Minibinder mutants against ApaG

The target was the Co2+/Mg2+ efflux protein ApaG from Flavobacteriales.

Target sequence: MESAITSGVKVTVNTRYMQEQSEPGKGAFLFAYDVFITNNNLYPVQLLSRHWIIYDSLFPKREIRGEGVVGEKPIIEPGETFRYQSFCDLHSSIGWMQGEYLFRVDGNQQLLEVTIPKFELMLPEQMN

Starting binder, the first template: NLTTEEMIGQVLDDRIDSLGFDLGNGADARLAPEMRERIGEALREAARRRPMNREELRRASARAAREIARDYR

In silico complex, binder last:
Amino acid sequence: MESAITSGVKVTVNTRYMQEQSEPGKGAFLFAYDVFITNNNLYPVQLLSRHWIIYDSLFPKREIRGEGVVGEKPIIEPGETFRYQSFCDLHSSIGWMQGEYLFRVDGNQQLLEVTIPKFELMLPEQMN
Amino acid sequence: NLTTEEMIGQVLDDRIDSLGFDLGNGADARLAPEMRERIGEALREAARRRPMNREELRRASARAAREIARDYR
């Protein structure tokens, strides 16, 4: 579990390895990540876009930019948490992700660039 | 004996369960049926090309789930 706080917005990420959808012998590894976004401000914020950098240890990094998350641009009220699950594929058994969200302060057009903490994607240490 | 479509339905139910959606969460409740439909389309396409048993469909569903998941990063 990794967390970061930027401009009163806390981002927490948990990950898990998706064994049933992975094929290690073919270099195909799938991970799920749960993102929890808590608004500690006294004003609502709206998530507008995401920027991800995916580090796959044996392969070139990948970048993803897109509007919203999971087809939504959630407005997160003061004190509330928005949670979503998404997935990331790797061709190595280890890598990591990091990035940022762009938020808008609802009602005044101020933009906030919110850090997504770096988190590792790796197989469980149950191989021994 | 199950028909091909009935077998696909059971494989899809198991596959969606394995993806770990929380259907009490609004985002997951919307995403899970969307992915089920897309994985199902892939399985039906594969089954049109040749007969497939349950284990072959199960493996195909895992590959389809992984490939489709890339769209939701």
């Amino acid at each position: 579990m990794e967390s970061a706080i930027t401009s009163g917005v806390k981002v927490t990420v948990n990950t898990r390895y998706m064994q049933e959808q992975s094929e290690p012998g073919k270099g195909a590894f799938l991970f799920a990540y749960d993102v929890f976004i808590t608004n500690n401000n006294l004003y609502p914020v709206q998530l507008l876009s995401r920027h991800w950098i995916i580090y796959d240890s044996l392969f070139p990094k990948r970048e993803i930019r897109g509007e919203g998350v999971v087809g939504e641009k959630p407005i997160i009220e003061p004190g509330e948490t928005f949670r979503y699950q998404s997935f990331c594929d790797l061709h190595s058994s280890i890598g990591w992700m990091q990035g940022e969200y762009l938020f808008r302060v609802d009602g005044n057009q101020q933009l906030l660039e919110v850090t997504i903490p770096k988190f590792e994607l790796m197989l469980p240490e149950q191989m021994n | 004996n199950l028909t091909t479509e009935e077998m696909i339905g059971q494989v899809l139910d198991d596959r969606i369960d394995s993806l770990g959606f929380d259907l009490g969460n609004g985002a997951d409740a919307r995403l899970a049926p969307e992915m089920r439909e897309r994985i199902g389309e892939a399985l039906r396409e594969a089954a049109r090309r040749r007969p497939m048993n349950r284990e072959e469909l199960r493996r195909a569903s895992a590959r389809a789930a992984r490939e489709i998941a890339r769209d939701y990063r």

Every structure and binding effect described here was predicted by computation, not measured.

The first mutant changed the binder's leucine 19 to glutamine. Leu19, in helix 1, lay against target Gln21 and Phe87, and its backbone hydrogen-bonded to target Arg16 and Gln85. Predicted binding was greatly diminished. No reliable bound arrangement emerged, probably because a polar amide was a poor partner for the phenylalanine ring.

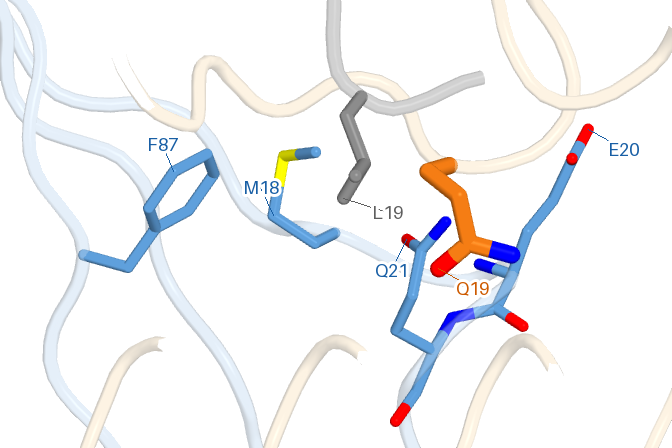
Leucine 19 to glutamine on the template's pose, with the old side chain gray, the new one orange, and target Met18, Glu20, Gln21 and Phe87 blue. These views use one predicted model apiece and draw its polar contacts as dashes; the description keeps to bonds found in a majority of the models.

Arginine 30 to tryptophan, alanine 62 to histidine and arginine 66 to lysine came together. Arg30 in helix 2 bonded to the target's Val70 backbone and paired with its Glu72. In helix 3, Ala62 grazed target Glu20 and Gln21, while Arg66 engaged target Gln21, Glu23, Ala28 and Leu30. The computed binding call was a large loss. The complex could not be modelled with confidence, and no single change could be blamed.

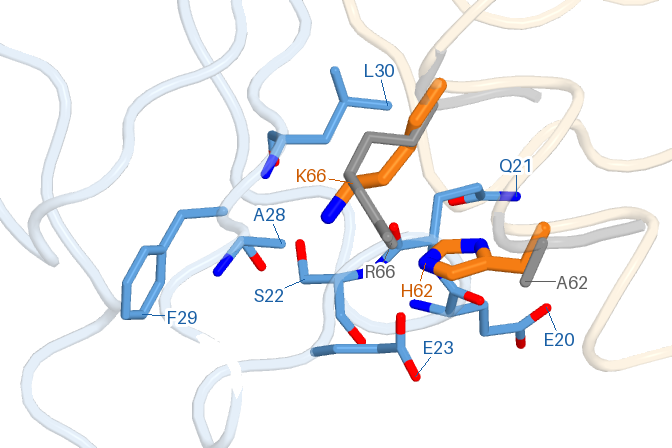
Arginine 66 to lysine and alanine 62 to histidine on the template's pose, near target Glu20, Gln21, Glu23 and Leu30.

Alanine 27 to glutamine replaced a helix 2 residue that only brushed target Val70, Glu72, Arg83 and Tyr84. Predicted affinity went down. Gln27 rested on target Val70 and Phe82 and hydrogen-bonded to Glu72, so the contacts did not explain the drop, though the site may have favored a small residue.

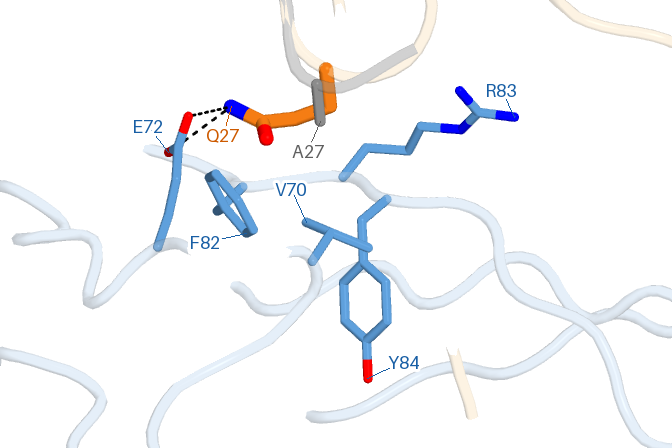
Alanine 27 to glutamine beside target Val70, Glu72 and Phe82.

The binder was altered by leucine 23 to glutamate in a loop, proline 33 to alanine in helix 2 and glutamate 56 to aspartate in helix 3. None of these positions had lasting contact with the target. The modelled grip tightened, and this mutant became the template. The new residues also stayed clear, and binder Arg63 stopped leaning on target Glu23. The contacts offered no explanation, though the changes may have steadied the binder's fold.

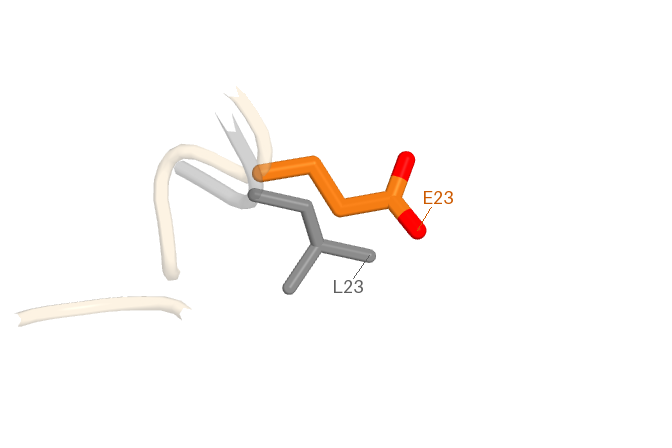
Leucine 23 to glutamate, with no target residue near enough to draw.

Serine 18 to aspartate, arginine 66 to isoleucine and arginine 70 to glutamate followed. Ser18 touched target Glu20 and hydrogen-bonded to Gln21, while Arg66 and Arg70 formed salt bridges with target Glu23 and Asp89, respectively. Predicted affinity fell far below the template's. Asp18 and Glu70 now faced the target's acidic Glu20 and Asp89, and Ile66 touched target Gln21 and Leu30 without any polar bond. Repulsion and lost salt bridges probably shared the blame.

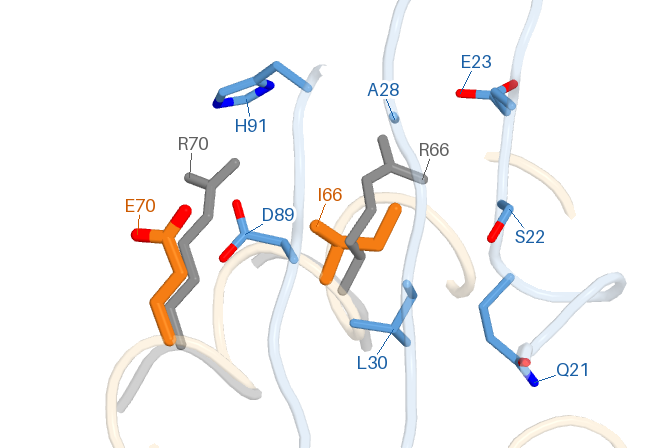
Arginine 66 to isoleucine and arginine 70 to glutamate near target Glu23, Leu30 and Asp89.

Arginine 15 to valine, glycine 20 to serine and tyrosine 72 to phenylalanine were examined together. Arg15 in helix 1 bonded to the target's Glu20 backbone and lay on its Gln21. Gly20, in a loop, skimmed target Arg16 and Gln85, and the Tyr72 backbone in helix 3 bonded to target Ser86. Computed binding was sharply diminished. Val15 lost the hydrogen bond, while Ser20 and Phe72 kept their predecessors' contacts, leaving the size of the loss unexplained.

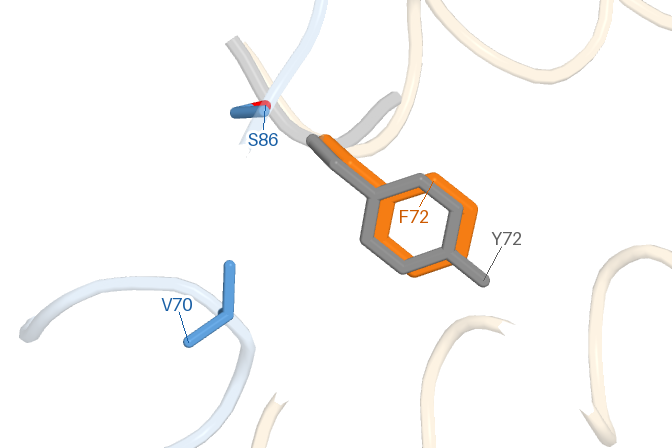
Tyrosine 72 to phenylalanine near target Val70 and Ser86.

Alanine 69 to arginine altered a helix 3 residue seated on target Phe87. The predicted result was a heavy loss. The model found no dependable placement, suggesting that a long, charged side chain did not fit where a methyl group had met the ring.

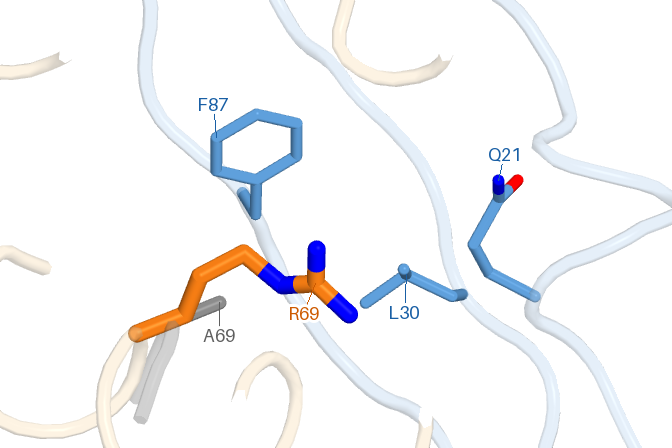
Alanine 69 to arginine among target Gln21, Leu30 and Phe87.

Leucine 31 to methionine involved a helix 2 residue in faint contact with target Val70, Gln85 and Phe87. Predicted affinity held roughly steady, and the template stayed. Met31 settled against target Val70 and Phe87, but exchanging these similar nonpolar side chains apparently mattered little.

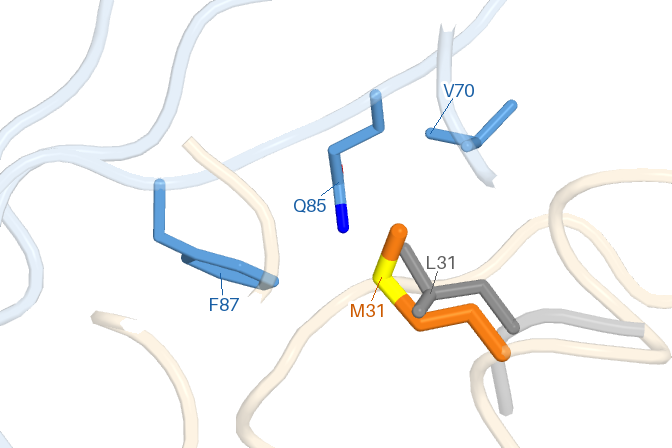
Leucine 31 to methionine near target Val70, Gln85 and Phe87.

Leucine 19 to asparagine, arginine 30 to histidine and tyrosine 72 to glutamate replaced residues touching target Phe87, Glu72 and Ser86, respectively. The modelled grip loosened greatly. No trustworthy complex resulted. A polar residue at 19 was a plausible cause, as with glutamine, but the other changes could also have contributed.

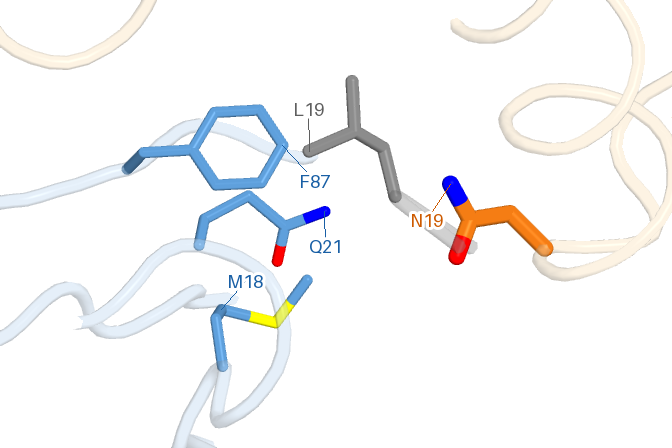
Leucine 19 to asparagine on the template's pose, near target Met18, Gln21 and Phe87.

Alanine 27 to arginine, alanine 62 to aspartate and arginine 63 to leucine made up another mutant. Ala27 lightly touched the target around Val70 and Phe82, Ala62 grazed target Glu20 and Gln21, and Arg63 sat near the like charge of target Lys26. Expected affinity dropped far below the template's. The binding position was uncertain. Bulk at 27 or an acid near target Glu20 may have hurt, but neither was isolated.

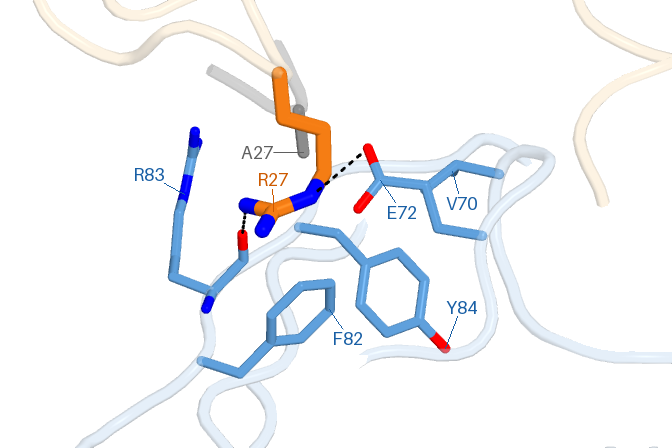
Alanine 27 to arginine near target Val70, Glu72, Phe82 and Arg83.

Methionine 35 to phenylalanine was examined in helix 2, where Met35 just reached target Phe87. Predicted binding was diminished. Phe35 pressed on that ring, and binder Ala62 and Arg66 gained contact with target Gln21. The added contacts did not account for the decline, though the rigid ring may have crowded its neighbors.

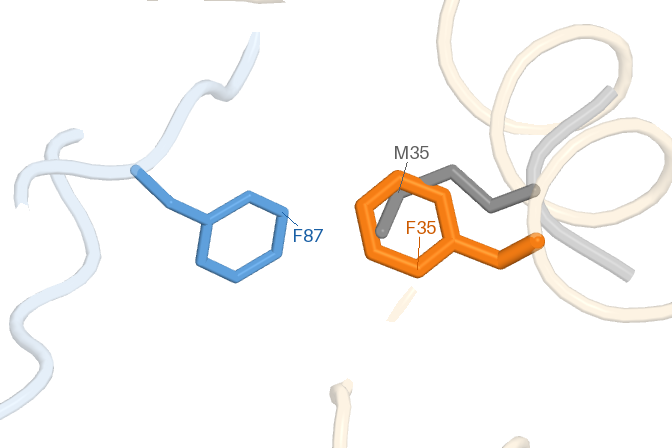
Methionine 35 to phenylalanine beside target Phe87.

Phenylalanine 21 to asparagine changed a loop residue lying on target Gln85 and Phe87. The computed call was a large loss. No convincing complex formed, probably because a small polar side chain could not replace the aromatic cover over target Phe87.

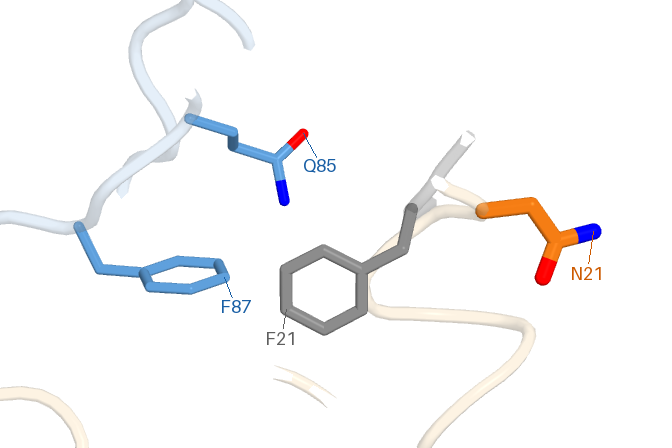
Phenylalanine 21 to asparagine near target Gln85 and Phe87.

Arginine 73 to isoleucine altered the binder's C-terminal residue. Arg73 touched target Ile64 and Cys88 and paired with Asp89, but sat near the target's positively charged Arg62. Predicted affinity went up, and this mutant became the template. Ile73 kept a backbone bond to target Arg50 and nestled against Trp52, Ile54, Ile64 and Cys88. Filling this hydrophobic patch and removing its own charge clash seemingly outweighed the lost salt bridge, although binder Arg70 now lay near target Arg62.

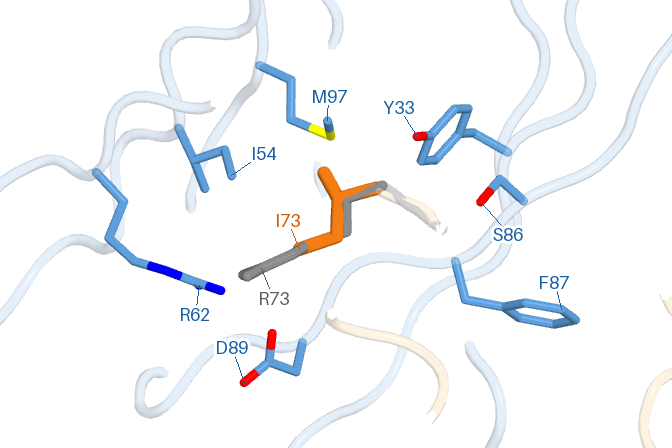
Arginine 73 to isoleucine among target Tyr33, Ile54, Arg62, Asp89 and Met97.

The binder then received leucine 19 to methionine, aspartate 28 to asparagine and tyrosine 72 to methionine. Leu19 lay on target Phe87, Asp28 in helix 2 paired with target Arg83, and Tyr72 bonded to target Ser86. Its predicted grip was much looser. Met19 still reached Phe87 but lost the backbone bond to target Gln85, and Met72 lost the bond to Ser86. Asn28 gave up the salt bridge, which binder Asp22 took over. Any of these losses could have mattered.

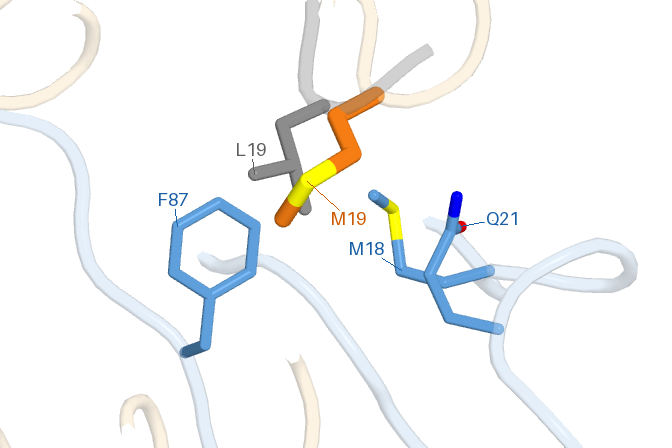
Leucine 19 to methionine near target Met18, Gln21 and Phe87.

Leucine 19 to glutamate was combined with alanine 65 to lysine and aspartate 71 to glutamine, both in helix 3. Leu19 rested on target Gln21 and Phe87, while Ala65 and Asp71 only skirted target Gln21 and Arg50, respectively. Computed affinity was far lower than the template's. Glu19 kept just a backbone bond to target Arg16, Lys65 lay across target Gln21, Leu30 and Phe87, and Gln71 remained peripheral. Binder Arg15 and Ser18 lost their hydrogen bonds, suggesting that helix 1 had pulled away.

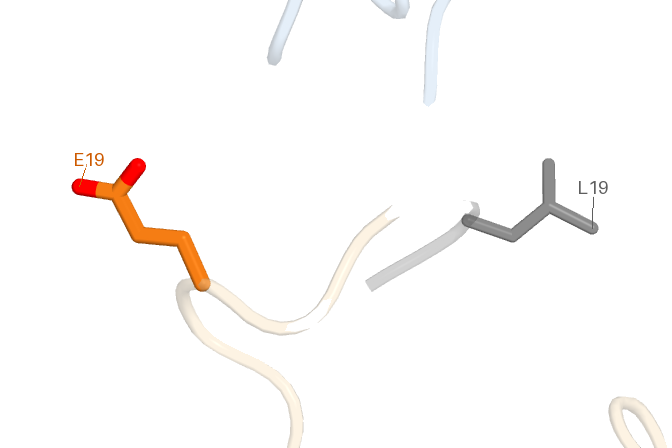
Leucine 19 to glutamate, with the template laid onto the mutant's pose and no target residue near enough to draw.

Leucine 19 to isoleucine was examined alone, at the same contact with target Gln21 and Phe87. Predicted binding was essentially unaffected, and the template stayed. Ile19 touched both residues and target Met18, and binder Gly20 took over the backbone bond to target Gln85. A branched hydrophobic side chain apparently sufficed.

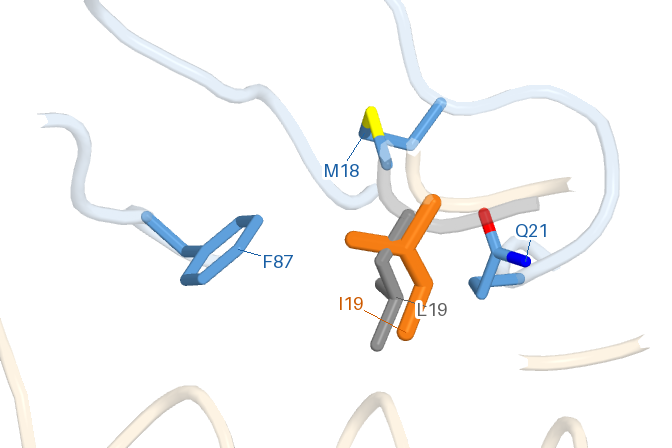
Leucine 19 to isoleucine near target Met18, Gln21 and Phe87.

Arginine 15 to valine was tried by itself, replacing the residue that bonded to target Glu20 and lay on Gln21. The computed call was no real change, and the template stayed. Val15 kept only the Gln21 contact, so the hydrogen bond seemed dispensable. That pointed to glycine 20 to serine or tyrosine 72 to phenylalanine in the earlier combined loss, although the template had since changed.

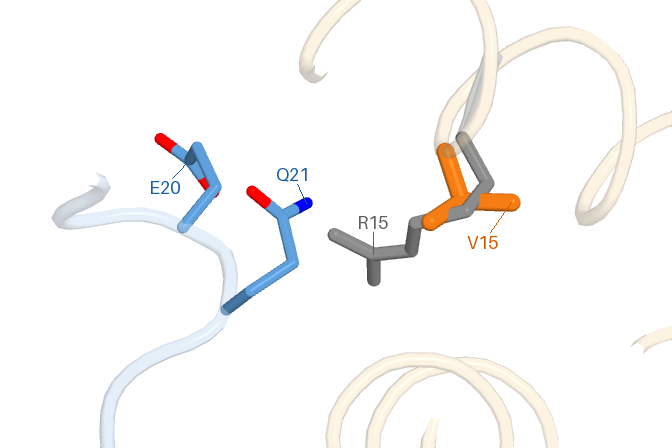
Arginine 15 to valine near target Glu20 and Gln21.

The best design carried leucine 23 to glutamate, proline 33 to alanine, glutamate 56 to aspartate and arginine 73 to isoleucine. It was predicted to bind far better than the starting binder, with a confidently modelled interface.

Final sequence: NLTTEEMIGQVLDDRIDSLGFDEGNGADARLAAEMRERIGEALREAARRRPMNREDLRRASARAAREIARDYI

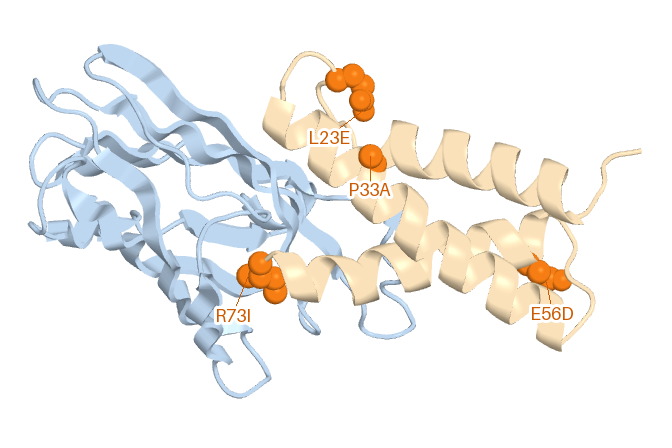
The final complex, with the target pale blue, the binder pale orange and the side chains that differ from the start as orange spheres.

Overall, the predictions favored nonpolar cover for target Phe87, with leucine or isoleucine at binder position 19, phenylalanine at 21 and a small alanine at 69. They also favored isoleucine at 73, in the target's Trp52, Ile54, Ile64 and Cys88 patch. Binder Asp28, Arg30, Arg66 and Arg70 complemented target Arg83, Glu72, Glu23 and Asp89, and these and Tyr72 seemed worth keeping, though they were changed only in combinations. Positions 15 and 31 showed some tolerance. The predictions disfavored polar residues at 19 and 21, added bulk at 27, 35 and 69, and probably acids facing target Glu20 or Asp89.